The site considered here, on a transcriptional regulator from Kozakia baliensis, poses a problem of mixed chemistry. Methionine, branched aliphatic and aromatic side chains lie among acids, amides and hydroxyls, across a surface of helix, strands and loops. A binder must cover the nonpolar groups without burying the polar ones unpaired.

Target sequence: MDHIDFALLRALQNDASLSQRELAEIVGLSQNACWRRLHALRESGVIKNQTIKLDAKMIGLGLTIFVLIKTRQHSKDWQKKFRESVITIPNVIDFHRLAGDYDYLLKIIVADMNDFDKIYQTMISKVEIDTVTSYISMEEIENNRNIPI

Starting minibinder, 75 residues: GSLPEEFAKAKEEILAALKKAESLEAMNELFSEMLKLFKEMLKKLGEDAEEVKADFKEFTRIYFRLYFEKRRRQQ

A model of the two together, with the target as the first chain:
Amino acid sequence: MDHIDFALLRALQNDASLSQRELAEIVGLSQNACWRRLHALRESGVIKNQTIKLDAKMIGLGLTIFVLIKTRQHSKDWQKKFRESVITIPNVIDFHRLAGDYDYLLKIIVADMNDFDKIYQTMISKVEIDTVTSYISMEEIENNRNIPI
Amino acid sequence: GSLPEEFAKAKEEILAALKKAESLEAMNELFSEMLKLFKEMLKKLGEDAEEVKADFKEFTRIYFRLYFEKRRRQQ
């Protein structure tokens, strides 16, 4: 990727509604040259997809809970069952396997603790979990900022 | 008293009620009450809310400890 490709990516991260003509003007290319570069960036997978951001509080999902999970179970069978159960839960919007004292990190958005109870029950329905530590997001200072390029 | 003192008093009352709660549903209602008070205090105090934030952090730590203890007993 060259500096023109990075300029296109910066422009799209700031405003994905820009047309190919507008992007071409920003980077000083013909529309056809711009189109070829954008196509290559999508084909390579560096541009994953285009989505919109929602305000979760206005949707009624204003409670964000970070869950750290530690397990003594390390078998492939346990991992498969746990991952499958969590993936079925749309309220889990981030799901990471960790290296450290804990094994997994989940970011969960819910309306209230009753929703959390149901989600937790689903997570443990087929597996055993050793330790769960949970945190409430008191304030969302920054969330999903642009990747620095 | 002051708003932070009122919040601290409410925290202690809700914590006492949490220790007596017989169901997860009752605990969840108490959490919702505390969260509502916390949000109200943030609006009123703005940048002066450090004591209220510290109390809410302590409340949340205790709440999840009790929550997972009760959940384990019901399993």

All structures and binding effects described here are computed predictions, not experimental observations. Each round mutates the current lead, the best design so far.

## Round 1: F64E

F64E, in binder helix 3, makes the modelled interaction far weaker. The phenylalanine lies against target M113, S134 and I136, whereas the variant cannot be placed reliably. Burying a charge on this largely nonpolar patch is probably costly, and the starting design remains the lead.

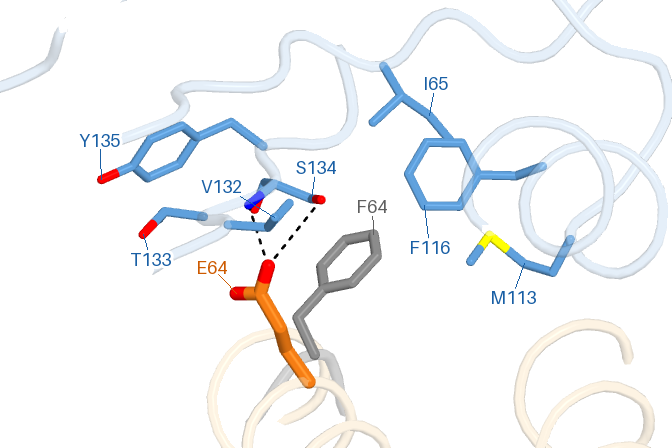
F64E near target M113, F116 and S134, with the old side chain gray, the new one orange and target residues blue. Dashes in these pictures mark polar contacts in a single prediction; the text follows the consensus of the predictions, so the two can differ.

## Round 2: N28L

With N28L in helix 2, the modelled interaction gets stronger, and the mutation is kept. Asparagine touches target M113 and hydrogen bonds to N114; leucine gives up that bond but rests against M113, N114 and D117. Binder F56, F64 and F68 also gain contacts, although R71 loses its hydrogen bond to target Q121. Broader packing seems to outweigh the lost bonds.

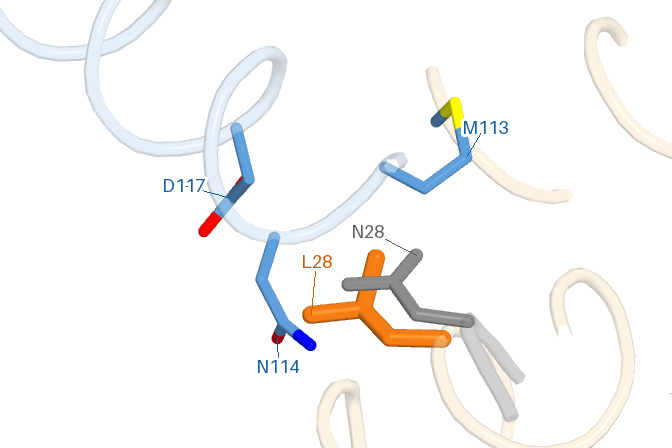
N28L beside target M113, N114 and D117.

## Round 3: R71E

R71E, late in helix 3, weakens the modelled interaction and is dropped. In the current lead, the arginine forms a salt bridge with target D117 and lies against Y120 and Q121. Glutamate keeps the Y120 contact and hydrogen bonds to Q121, but the bridge goes, along with some packing by binder F56 and F64. Placing an acid near another acid is a likely penalty.

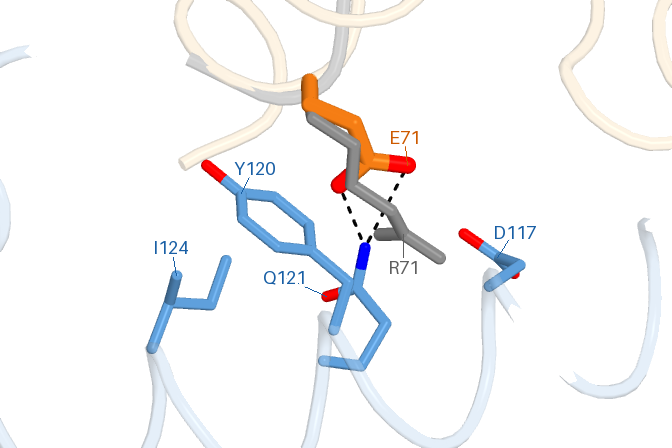
R71E with target D117, Y120 and Q121.

## Round 4: L24R and R71H

The modelled interaction gets weaker with L24R and R71H, so neither is kept. In helix 2, L24 only grazes target D117, while the new arginine forms a salt bridge with it. Histidine at 71 contacts target Y120 and hydrogen bonds to Q121 but loses the original bridge. Pairing D117 from another helix apparently does not compensate, though the mutations are not tested separately.

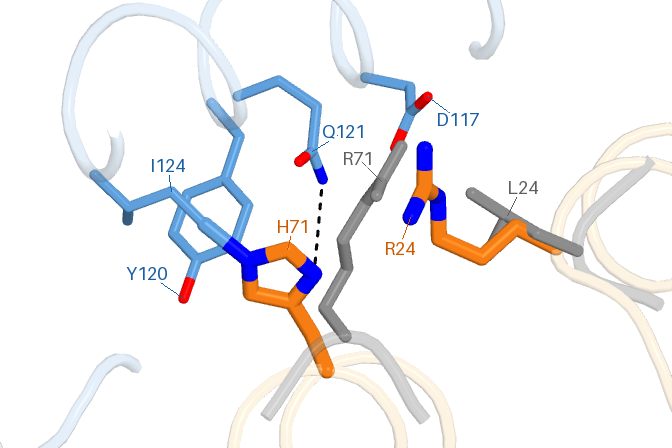
L24R and R71H around target D117, Y120 and Q121.

## Round 5: F68Y

F68Y, in helix 3, strengthens the modelled interaction and joins N28L in the current lead. The ring still meets target Y120, V132 and S134, trades F116 for T133 in this model, and adds a hydrogen bond to S134. Tyrosine plausibly suits this spot because it preserves aromatic packing while offering a hydroxyl to a polar part of the strand.

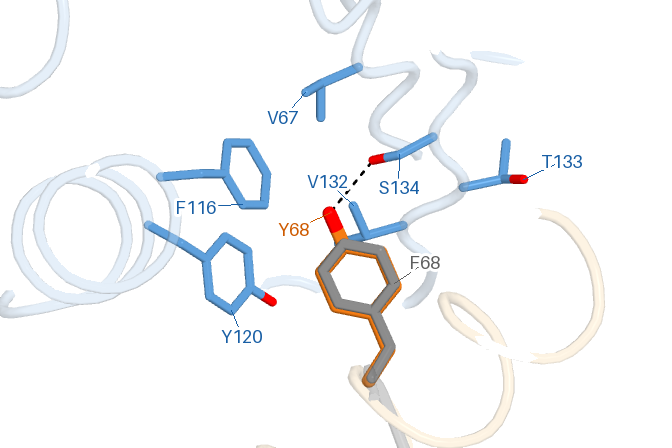
F68Y among target F116, Y120, V132, T133 and S134.

## Round 6: F31Y and T60F

Together, F31Y and T60F leave the modelled interaction much weaker, and the lead stands. In helix 2, residue 31 keeps target M113 and I136 and adds L63; in helix 3, residue 60 still touches target I136. Binder F56, however, loses target I136 and M138. The larger side chains may crowd it away, but neither can be singled out.

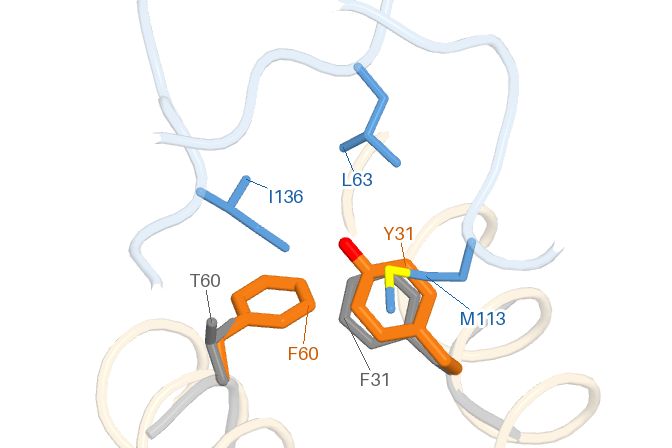
F31Y and T60F with target L63, M113 and I136.

## Round 7: L28K and Y68M

A far weaker modelled interaction follows L28K with Y68M, and both are discarded. In the lead, L28 covers target M113, N114 and D117, while Y68 spans Y120 and the strand around S134. The variant has no dependable bound arrangement, so lost leucine packing and the missing ring and hydroxyl are only possible causes.

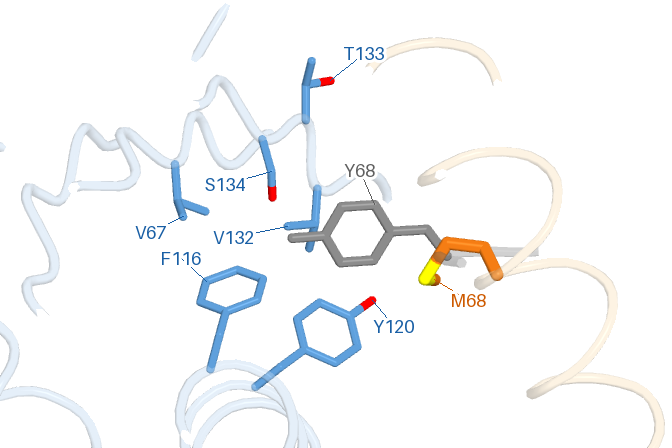
Y68M near target Y120, V132 and S134.

## Round 8: E6Q

E6Q leaves the modelled interaction essentially unchanged and is not adopted. Neither side chain at this helix 1 position makes lasting contact with the target, which probably explains why removing the charge matters little.

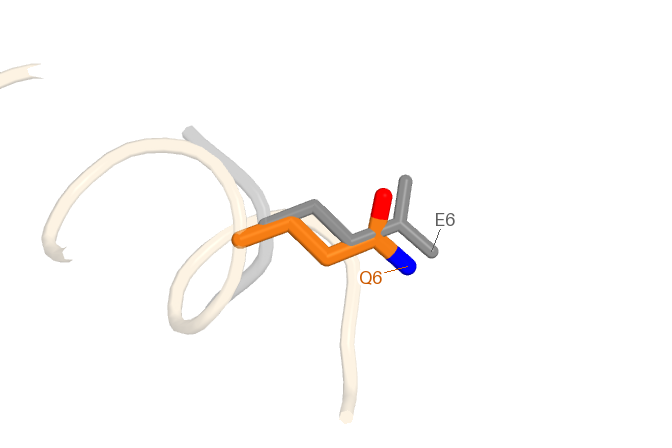
E6Q, with no target residue near enough to be drawn.

## Round 9: L35M and Y67L

Combining L35M in helix 2 with Y67L in helix 3 greatly weakens the modelled interaction, and the lead is retained. Binder L35 normally meets target L63, and binder Y67 lies against target F116, D117 and Y120, hydrogen bonding to D117. No reliable complex emerges for the variant. Leucine cannot supply that side-chain bond, but the methionine may also contribute.

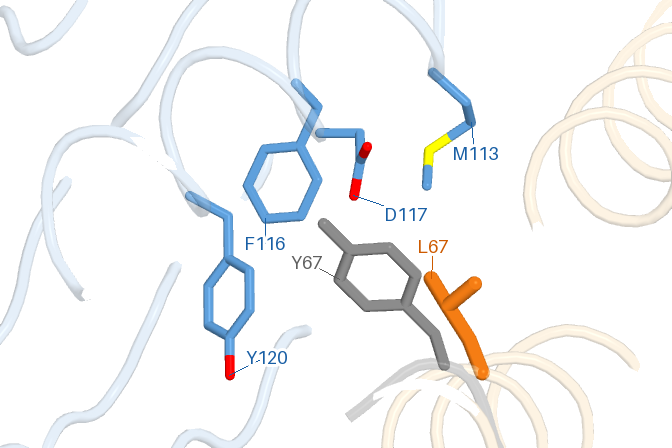
Y67L beside target F116, D117 and Y120.

## Round 10: Y68L

The modelled interaction becomes far weaker with Y68L, which is rejected. Tyrosine contacts target Y120, V132, T133 and S134, while the leucine variant's placement is uncertain. Phenylalanine also lacks the hydroxyl yet serves in earlier leads, so the ring's reach and flat shape probably matter beyond simple hydrophobicity.

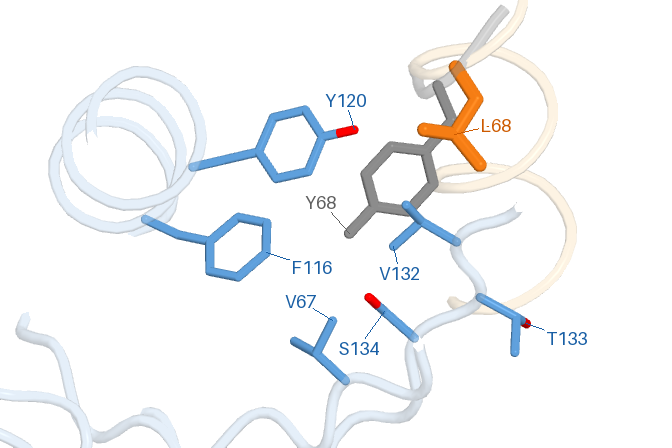
Y68L, laid onto the earlier design's pose, with target Y120, V132, T133 and S134.

## Round 11: L42I

After L42I in helix 2, the modelled interaction is about the same, and the lead keeps leucine. That residue only brushes target M138, and isoleucine makes no persistent contact. Binder Y68 also loses target T133, suggesting that both contacts are marginal.

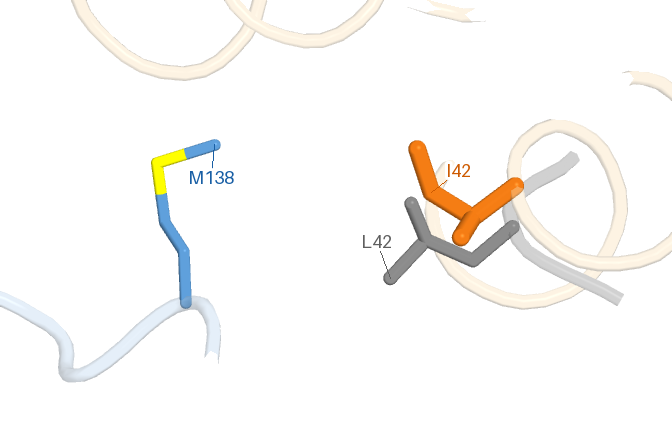
L42I near target M138.

## Round 12: Y68F and Q75W

Y68F with Q75W yields a weaker modelled interaction, and neither carries forward. Phenylalanine meets target F116, Y120, V132 and S134 but loses the S134 hydrogen bond. At the binder's C terminus, glutamine lightly touches target I124, whereas tryptophan finds no stable partner; binder Y63 also loses target M113. The result agrees with round 5 on the hydroxyl's value, although Q75W may share responsibility.

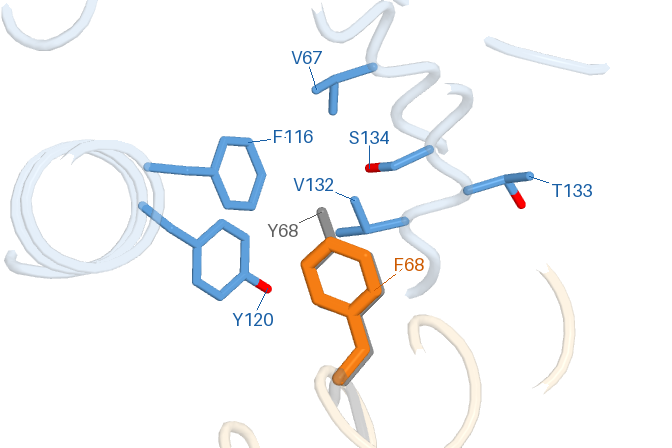
Y68F among target F116, Y120, V132 and S134.

## Round 13: Y67N and R71F

Y67N and R71F sharply weaken the modelled interaction and are set aside. The original residues, a turn apart on helix 3, both engage target D117, by hydrogen bond and salt bridge respectively, and both lean on Y120. The variant has no trustworthy placement, plausibly because it removes these partners of D117 together.

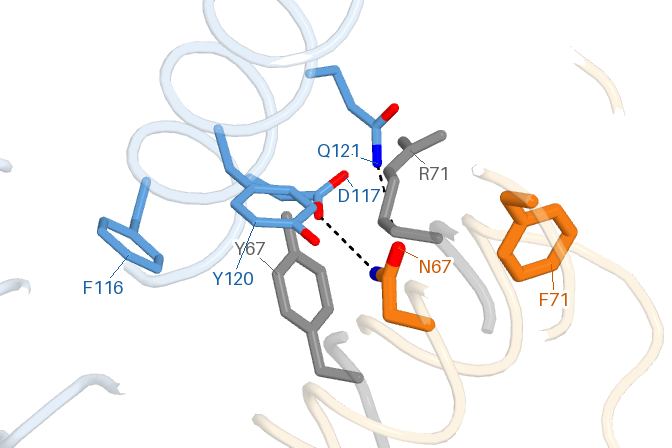
Y67N and R71F with target F116, D117, Y120 and Q121.

## Round 14: K20A and S32N

With K20A and S32N, the modelled interaction gets stronger, and both enter the current lead. Position 20, in helix 1, has no consistent target contact before or after. In helix 2, S32 likewise has none, but the longer asparagine hydrogen bonds to target N114 and the backbone of M113, while binder L28 loses its M113 contact. The new bonds offer a plausible explanation, though no variant separates them from an indirect effect of K20A.

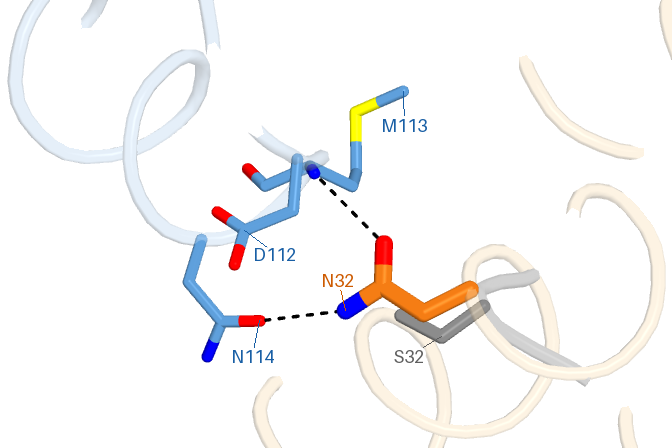
S32N beside target D112, M113 and N114.

## Round 15: Q74L

Q74L makes little difference to the modelled interaction and is not kept. Neither residue engages the target from this end of helix 3. Elsewhere, binder L28 and Y67 gain contact with target M113, and binder F31 with target L63, without evident benefit.

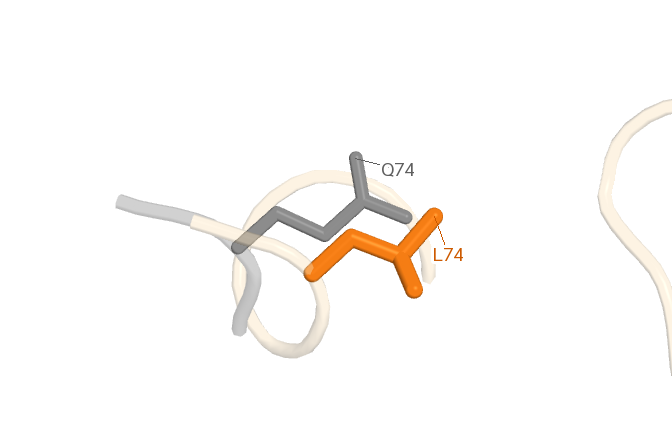
Q74L, with no target residue within drawing range.

## Round 16: E47D

The modelled interaction holds steady with E47D, leaving the lead as it is. The mutation shortens an acidic side chain in a binder loop, and neither version has a sustained target contact.

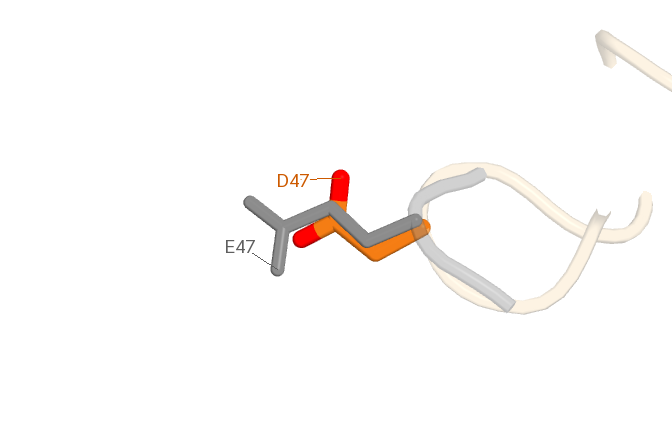
E47D, with no target residue close enough to appear.

## Round 17: K53Q

K53Q, in helix 3, gives a modelled interaction of similar strength, and lysine stays. Glutamine preserves packing against target M138 but loses the salt bridge to E139. That ion pair seems to add little, perhaps because water competes for both charges.

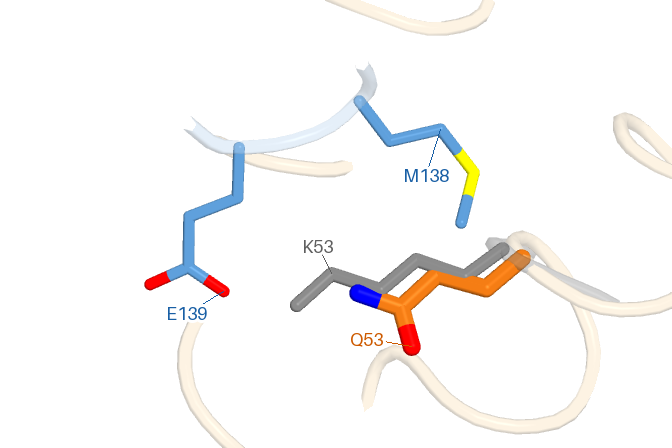
K53Q with target M138 and E139.

## Round 18: F64L

F64L makes the modelled interaction weaker and is dropped. Phenylalanine reaches target I65, M113, S134 and I136, whereas leucine retains only S134 and I136. Binder F56 also loses target I136, and new contacts by binder L28, F31 and N32 do not compensate. Taken with F64E, this suggests that the patch favors a side chain both large and nonpolar.

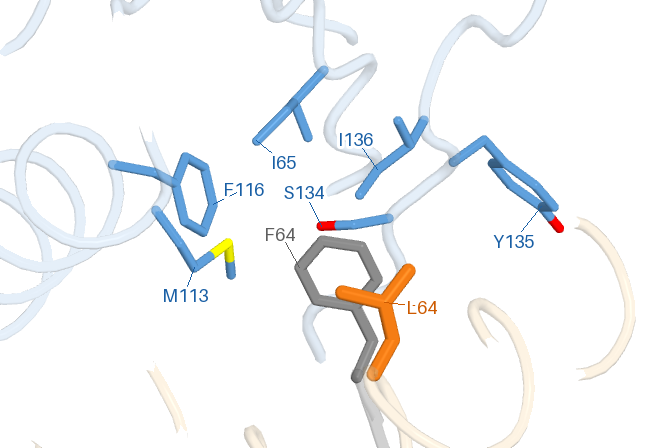
F64L among target I65, M113, S134 and I136.

## Round 19: Y63F

With Y63F in helix 3, the modelled interaction is much as before, and the lead is unchanged. Either ring rests against target M113, and binder L28 regains contact with that methionine. The hydroxyl appears dispensable here.

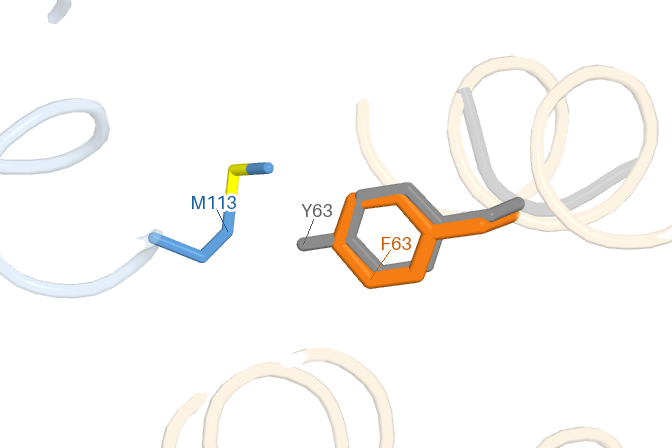
Y63F beside target M113.

## The resulting design

The best design is the lead from round 14, carrying K20A, N28L, S32N and F68Y. Its modelled interaction is far stronger than that of the starting design, and its interface is predicted with confidence.

Final sequence: GSLPEEFAKAKEEILAALKAAESLEAMLELFNEMLKLFKEMLKKLGEDAEEVKADFKEFTRIYFRLYYEKRRRQQ

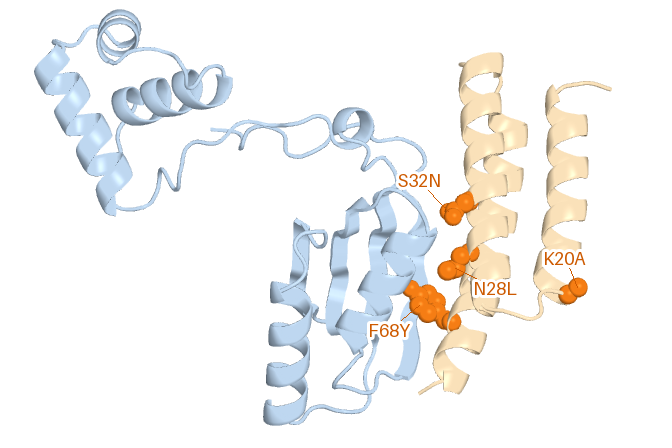
The whole final complex, with the target pale blue, the binder pale orange and side chains that differ from the start as orange spheres.

The predictions favor an aromatic face on binder helix 3, with polar groups placed where the target can pair them. Position 64 does best with phenylalanine against target I65, M113 and I136, and position 68 with tyrosine, which packs against target Y120 and V132 and hydrogen bonds to S134. Arginine is favored at 71, opposite target D117. Binder Y67 also bonds to that acid, although its importance is inferred only from paired mutations. At binder position 63, either tyrosine or phenylalanine serves.

On helix 2, the models favor leucine at 28 and, in combination with K20A, asparagine at 32 beside target M113 and N114. Binder F31, L35, F38, F56 and T60 cover the nonpolar surface that includes target L63, I136 and M138. The substitutions tried at binder positions 6, 42, 47, 53 and 74 matter little. The predictions argue against acids at 64 or 71, leucine in place of the rings at 64 or 68, removing the partners of target D117 at 67 and 71, and enlarging 31 and 60 together.